# Mutating a helical minibinder against a Bacillaceae group-specific protein

A lone proline, exposed at the start of a helix, marks one end of the binding site on this group-specific protein from Bacillaceae. From there, the site runs across a hydrophobic patch bordered by charged residues. The starting design was an 85-residue minibinder with two helices, the second making most of the contacts. All structures and binding effects described here were computed, and none was measured at the bench.

Target sequence: MLNSLPKEVKISVTRSISSAFEKYMESIQWDEQTYAIDQFLAYWRTYAEENASWFRQLDDEIKRDPRFHEELAEKINDVIEKILNEPPTEQEIRTLNELIGRLGVDDIDYTCKMEAKYHIRRLTEQETGRRSQNGKQ

Starting binder: KRKTKRSKQKKKRRRAREALDDELAKLEKEARKMYERLQRKAEEVAEEGGEDSVDVLMDFYEEALKIYLELFFKRIRLLKALRKQ

Predicted structure:
Amino acid sequence: MLNSLPKEVKISVTRSISSAFEKYMESIQWDEQTYAIDQFLAYWRTYAEENASWFRQLDDEIKRDPRFHEELAEKINDVIEKILNEPPTEQEIRTLNELIGRLGVDDIDYTCKMEAKYHIRRLTEQETGRRSQNGKQ
Amino acid sequence: KRKTKRSKQKKKRRRAREALDDELAKLEKEARKMYERLQRKAEEVAEEGGEDSVDVLMDFYEEALKIYLELFFKRIRLLKALRKQ
């Protein structure tokens, strides 16, 4: 079912899963104490319906087939496992350490590349946002 | 045999990693059992009426996915605890 689709569609499936997971984890600030599985699954369903043209283009027969849903769940797990197993690069570690030192914040815990990149964006926006907020006010 | 003096620090890190891998393997086995149950349940629903089978299957696959997500978040917590001490 899902595995028989064109490579271009499979790439889009992977991107949709990665984007949905990243946006959800960002919304809870990577805080595992705030984690709500039902919220992620609801977010994923809405994300696929609104942003995944590959999902809308699937025949209703495929969407009703139990094998499609089994394969999709396995793909979600595979993508998330890869995300959590990928370490940040040394450049990303250096960038994050420089931001921490420049802003004078406490050391930051992270376990994978996506989490490290979230903190890099967050601290970069904190630095830039101060200038934007001062300019607007 | 002959394994006398190796770095104790490397041994500690390997044991912690092995414990995490063992927990993940147990939860993966549990998730596979749930998938097998879902396949059998889908067959039953298809025989009885079929029209609500997608919603029932989505609920079962959501349960299996929840197990994996809990596993992933336990992994995050464990790795952060190991990094601090």

Each mutant was compared with the parent sequence, meaning the best design up to that point. Mutations always refer to the binder.

## 1. E62K + L69F

This helix 2 mutant ranked lower and could not be placed reliably on the target. Binder Glu62 had formed a salt bridge with target Arg45, and binder Leu69 had rested against target Ile37 and Phe40. Lysine may have repelled the arginine, or phenylalanine may have crowded the hydrophobic patch.

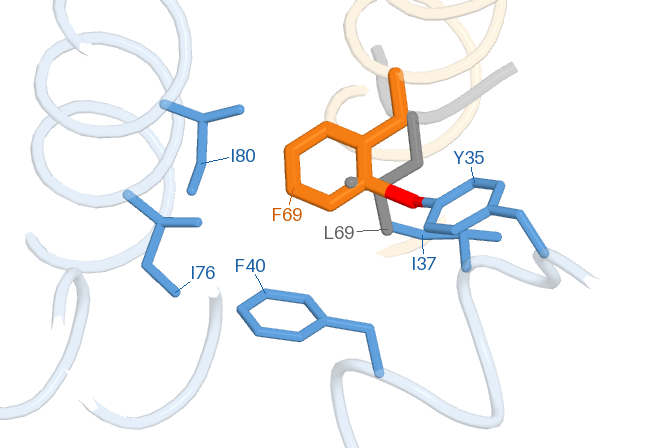
L69F near target Ile37 and Phe40, with the old side chain in gray, the new one in orange and target residues in blue. Dashes in these pictures mark polar contacts in a single prediction; the discussion ignores those that don't recur across predictions.

## 2. A64F + F73W + I76Y

With these helix 2 mutations, the modelled interface improved. Binder Trp73 kept phenylalanine's contacts with target Met25 and Tyr35 and added Glu32 and Leu84. Binder Tyr76 reached beyond target Leu84 to Trp30, hydrogen bonding to Glu115 and the backbone of Thr111 and Cys112. Binder Phe64 only grazed the target. The larger rings probably filled open space, and all three mutations were carried forward.

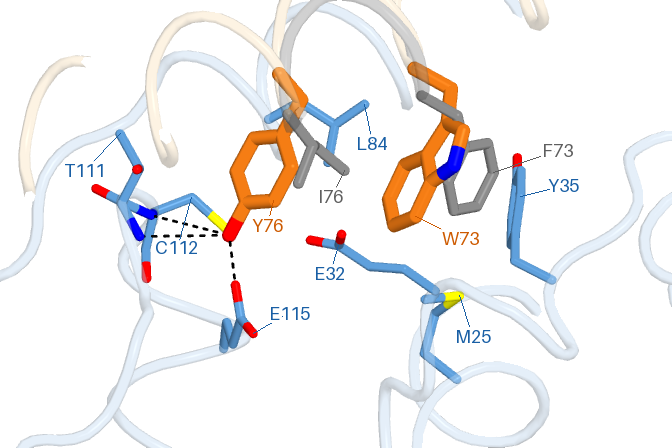
I76Y and F73W near target Met25, Tyr35, Leu84 and Glu115.

## 3. W73Q + R77Y

The mutant, altered in helix 2, ranked far lower, and its placement was uncertain. Glutamine removed the broad ring that had covered target Met25, Tyr35 and Leu84, while tyrosine could not replace binder Arg77's salt bridge to target Glu32. Either loss may have contributed.

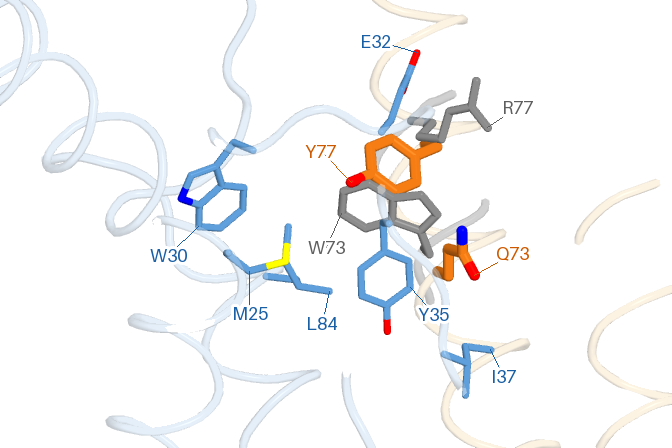
W73Q and R77Y near target Met25, Glu32 and Tyr35.

## 4. R77E + L79F + K84Y

These mutations, late in helix 2, were predicted to be harmful. Binder Arg77 and Lys84 had formed salt bridges with target Glu32 and Asp109, respectively, and both were lost as the binder shifted. The new Phe79 and Tyr84 merely brushed the target. Removing positive charge beside acidic residues was a plausible cause.

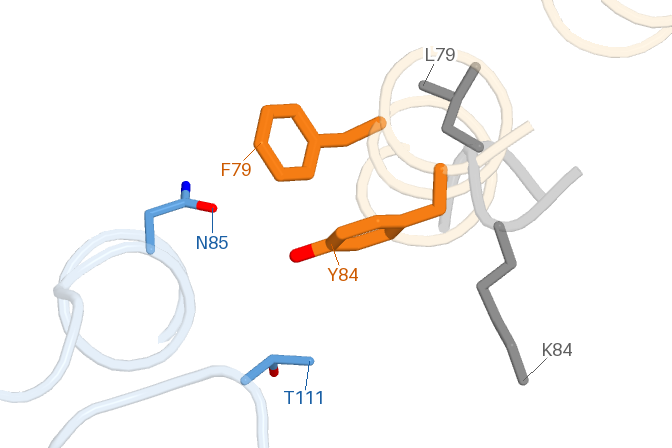
K84Y and L79F near target Asn85 and Thr111, with the old binder laid onto the new pose.

## 5. S53L + R75Q

The modelled interface deteriorated sharply with this helix 2 pair. Binder Leu53, like serine, hardly reached target Arg64. Binder Gln75 hydrogen bonded to target Asn85, which arginine had only skimmed along with Glu81. Binder Ala46 lost target Pro66, but the contacts did not explain so large a decline.

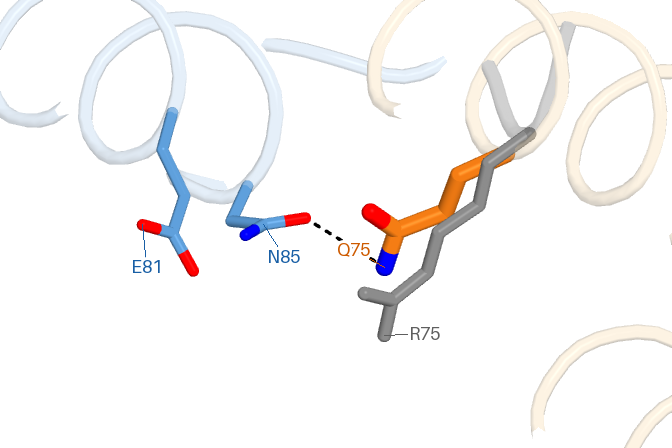
R75Q near target Glu81 and Asn85.

## 6. A46F + L65Y

Carrying one mutation in each helix, this mutant ranked far lower and had no dependable binding position. Binder Ala46 had lain against target Pro66, and binder Leu65 among target Leu41, Ala73 and Ile76. One or both positions may have lacked room for an aromatic ring.

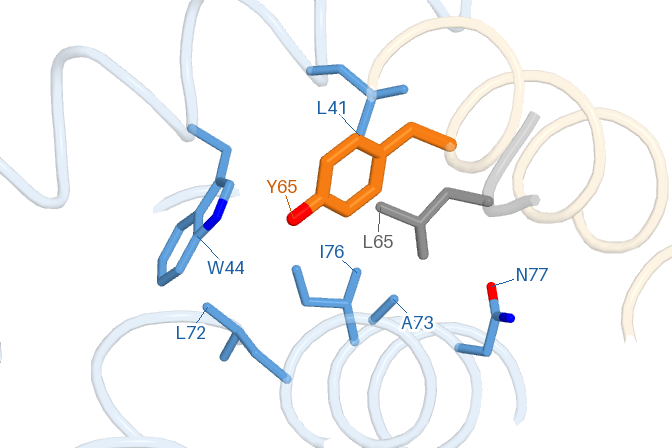
L65Y near target Leu41, Ala73 and Ile76, with the mutant laid onto the earlier design's pose.

## 7. L57T + M58I + R83F

This helix 2 combination was predicted to be harmful. Binder Leu57 had covered target Arg64, Pro66 and His69, whereas the smaller threonine kept only Pro66. Binder residue 58 traded target Arg45 for His69, and Phe83 lost arginine's hydrogen bond to the backbone of target Tyr110. Contact thus thinned at both ends of the site.

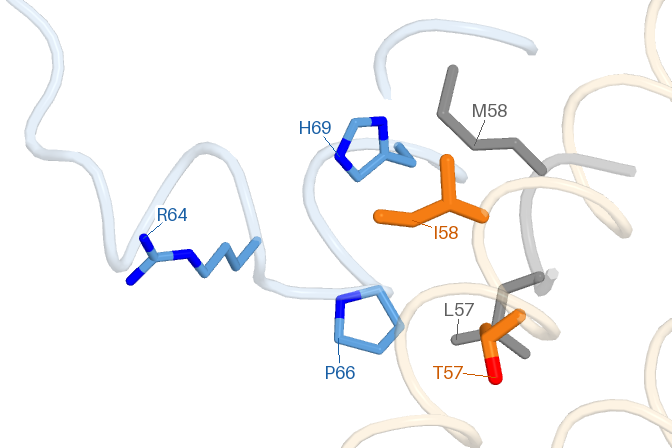
L57T and M58I near target Arg64, Pro66 and His69, with the old binder laid onto the new pose.

## 8. G49Q + R83P

Mutating the connecting loop and the end of helix 2 gave a far lower rank. No reliable complex emerged. Binder Gly49 had made no steady contact, but its flexibility may have suited the turn. Proline could neither supply binder Arg83's hydrogen bond to target Tyr110 nor readily continue a helix.

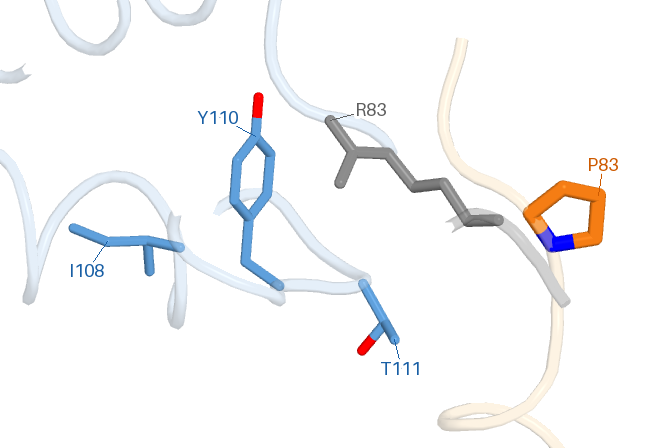
R83P near target Ile108, Tyr110 and Thr111.

## 9. E70R + R77M

This helix 2 mutant ranked higher and became the parent sequence. Binder Arg70 kept glutamate's contact with target Ile37 and added a salt bridge to Asp38, probably a better charge match. Binder Met77 stayed against target Glu32 without arginine's salt bridge, so that bond appeared dispensable. The binder also shifted, and its Tyr61 gained a hydrogen bond to the backbone of target Arg64.

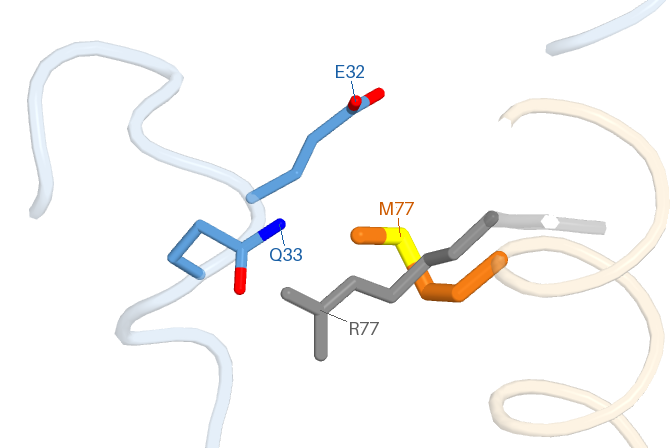
R77M near target Glu32 and Gln33, with the old binder laid onto the new pose.

## 10. K66D + Y76W

Both mutations lay in helix 2, and together they were predicted to be very harmful. The binder's position became uncertain. Its Lys66 had rested on target Asp38 and Leu41, where aspartate risked charge repulsion. Its Tyr76 had by now been hydrogen bonding to target Glu32, a bond the bulkier tryptophan might not reproduce.

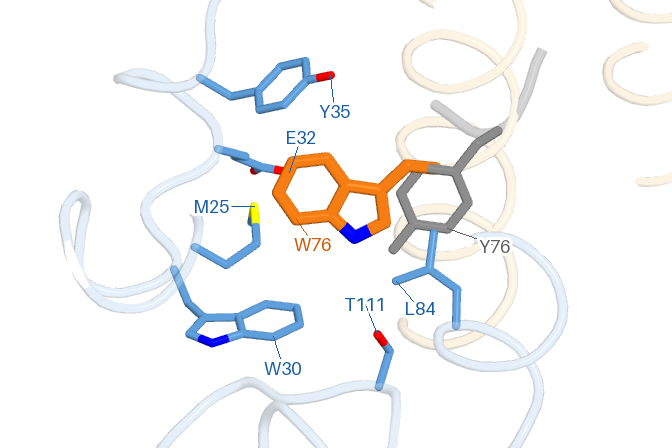
Y76W near target Trp30, Glu32 and Leu84.

## 11. Y61T + Y68I

Replacing these helix 2 tyrosines made the modelled interface deteriorate markedly. Binder Thr61 hydrogen bonded to target His69 but lost tyrosine's contact and backbone bond with Arg64. Binder Ile68 kept target Ala73 and met Asn77, but gave up a hydrogen bond to Glu74. Shorter side chains may have covered this surface less well.

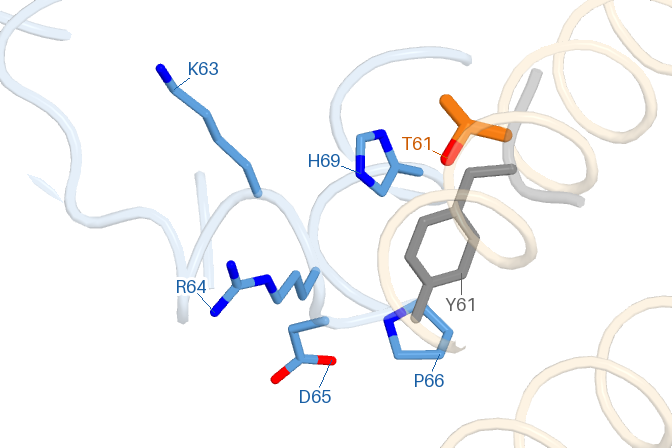
Y61T near target Arg64, Pro66 and His69.

## 12. A42F + Y61N + K66D

This mutant, changed in both helices, ranked far lower. Binder Phe42 extended alanine's contact with target Pro66 to Arg64 and His69. However, binder Asn61 bonded to target His69 in place of Arg64, and binder Asp66 lost lysine's contact with target Asp38. These losses apparently outweighed the added packing.

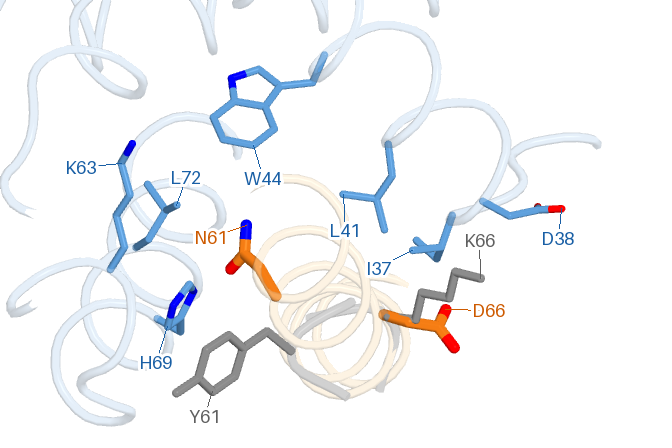
Y61N and K66D near target Asp38, Leu41 and His69.

## 13. L65F + L69Y

Aromatic rings in the middle of helix 2 were predicted to be very harmful, leaving no trustworthy placement. Binder Leu65 had contacted target Leu41 and Ala73, and binder Leu69 had nestled among target Ile37, Phe40, Leu41 and Ile76. Together with mutants 1 and 6, this suggested a patch too tight for rings, although neither position was tested alone.

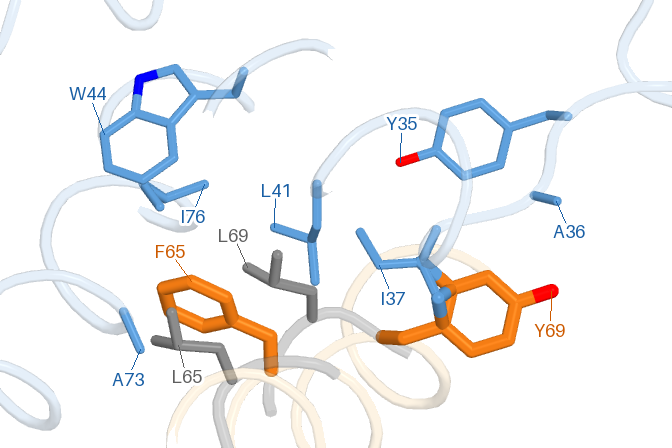
L69Y and L65F near target Ile37, Leu41, Ala73 and Ile76.

## 14. Q39Y + Y68E

The modelled interface improved with this pair, one mutation in each helix. Binder Tyr39 extended glutamine's contact with target Pro66 to Arg67 and Glu70, hydrogen bonding to the latter. Binder Glu68 lost tyrosine's bond to target Glu74 and only skimmed Ala73 and Asn77. The new ring seemed the likelier source of the gain, and both mutations were kept.

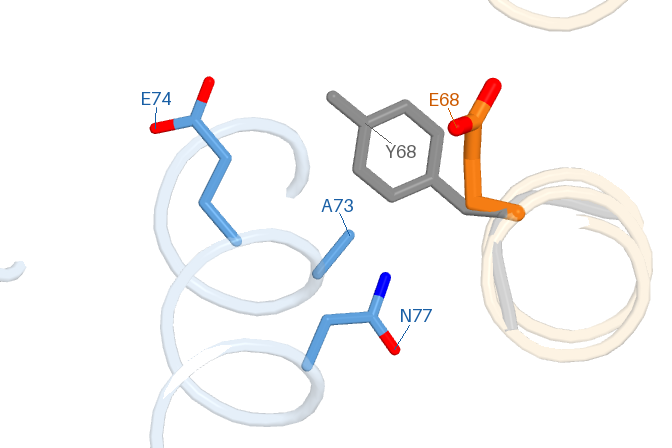
Y68E near target Ala73, Glu74 and Asn77.

## 15. M77N + K80N

Two asparagines late in helix 2 sent the mutant far down the ranking. Its position on the target was unresolved. Binder Met77 had leaned on target Glu32, and binder Lys80 had formed a salt bridge with it. Asparagine, short, neutral and unfavorable in helices, probably replaced them poorly.

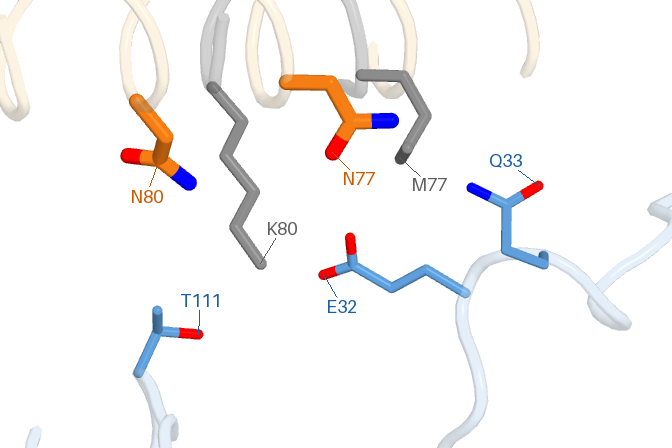
K80N and M77N near target Glu32, Gln33 and Thr111.

## 16. Y61E + E68T

The modelled interface deteriorated greatly after these helix 2 mutations. Binder Tyr61 had spanned target Arg64, Pro66 and His69, but glutamate only brushed His69 and Leu72 and lost the backbone hydrogen bond. Binder residue 68 made little contact before or after, which pointed to position 61.

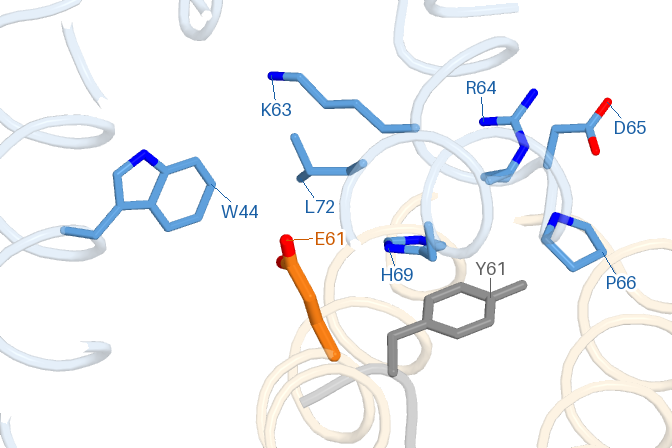
Y61E near target Arg64, Pro66 and His69.

## 17. L38M + M58D

These mutations, in helices 1 and 2 respectively, were predicted to be helpful and entered the parent sequence. Binder Met38 kept leucine's contact with target Pro66 but not Glu70, and binder Asp58 gave up methionine's contact with target Arg64. The backbone of binder Glu68 gained a hydrogen bond to target Asn77. The local contacts offered no clear explanation for the gain.

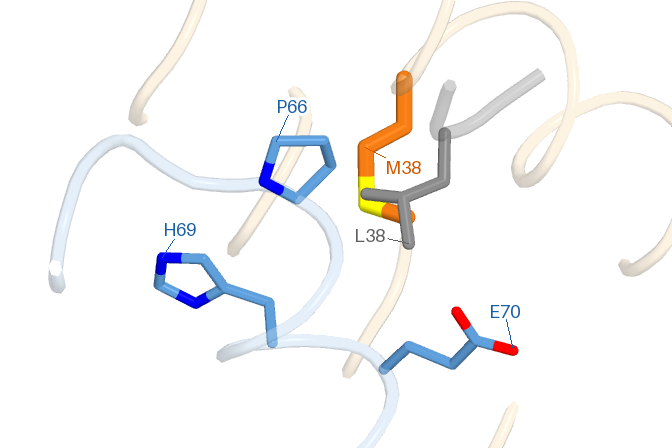
L38M near target Pro66, His69 and Glu70.

## 18. Y35K + F72Y

This pair, one in each helix, was predicted to be harmless but no better, and was not kept. Binder Lys35 retained tyrosine's contact with target Glu70 and added a salt bridge. Binder Tyr72 kept target Asn77 and Glu81 but lost phenylalanine's hydrophobic contacts with Ile80 and Leu84. The effects may have cancelled, or both may have been small.

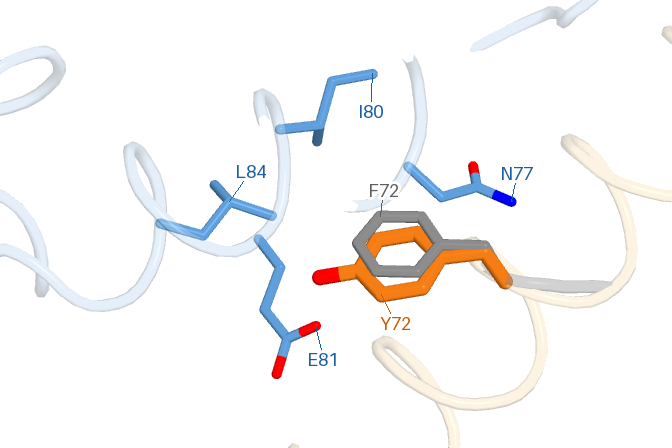
F72Y near target Asn77, Ile80, Glu81 and Leu84.

## 19. Y61I + F72Y

This helix 2 mutant ranked lower. Binder Ile61 kept only target His69, losing Pro66 and the backbone bond to Arg64. Binder Tyr72 behaved as in mutant 18, making Y61I the likelier cause.

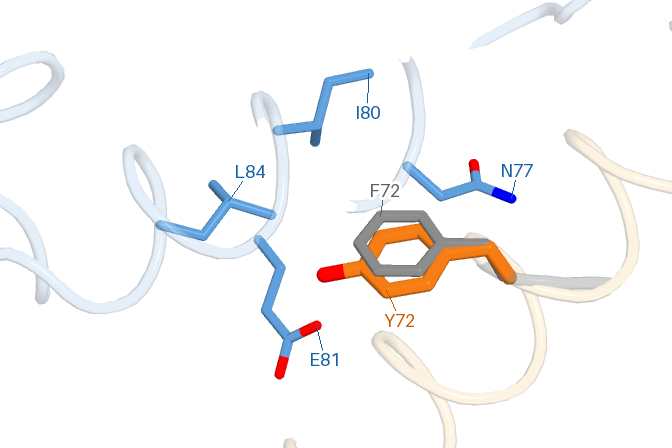
F72Y near target Asn77, Ile80, Glu81 and Leu84.

## The resulting design

Mutant 17 was the best overall, ranking far higher than the start with a confidently predicted interface. It carried L38M + Q39Y + M58D + A64F + Y68E + E70R + F73W + Y76's founding mutation, I76Y, together with R77M.

Final binder: KRKTKRSKQKKKRRRAREALDDELAKLEKEARKMYERMYRKAEEVAEEGGEDSVDVLDDFYEEFLKIELRLFWKRYMLLKALRKQ

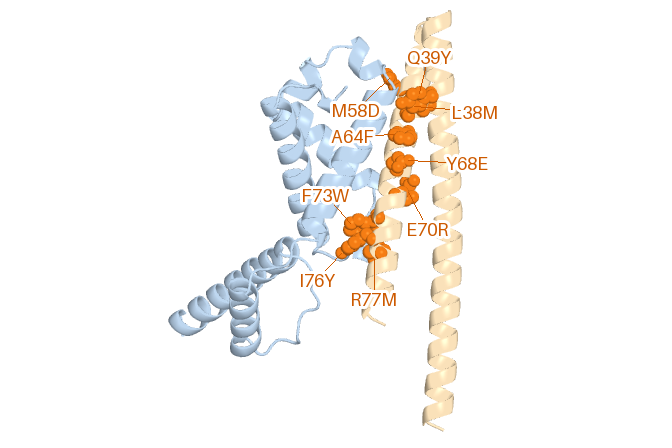
The final complex, with the target in pale blue, the binder in pale orange and side chains that differ from the start as orange spheres.

## What the target wants from a binder

The predictions favored leucines at binder positions 65 and 69, against target Ile37, Phe40, Leu41 and Ile76, with aromatic residues on either side. Toward one end, binder Phe72, Trp73 and Tyr76 covered target Phe21, Tyr35, Ile80 and Leu84. Toward the other, binder Tyr39 and Tyr61 flanked target Pro66 and hydrogen bonded to Glu70 and the Arg64 backbone, respectively.

Around the rim, the predictions favored complementary charges: binder Glu62 for target Arg45, binder Lys66 and Arg70 near target Asp38, and binder Lys80 and Lys84 for target Glu32 and Asp109. Methionine sufficed at binder position 77.

They disfavored rings at binder positions 65 and 69, smaller residues at 61 and 73, charge reversals at 62 and 66, and proline in helix 2. Because every mutant combined mutations, these individual preferences remained inferences.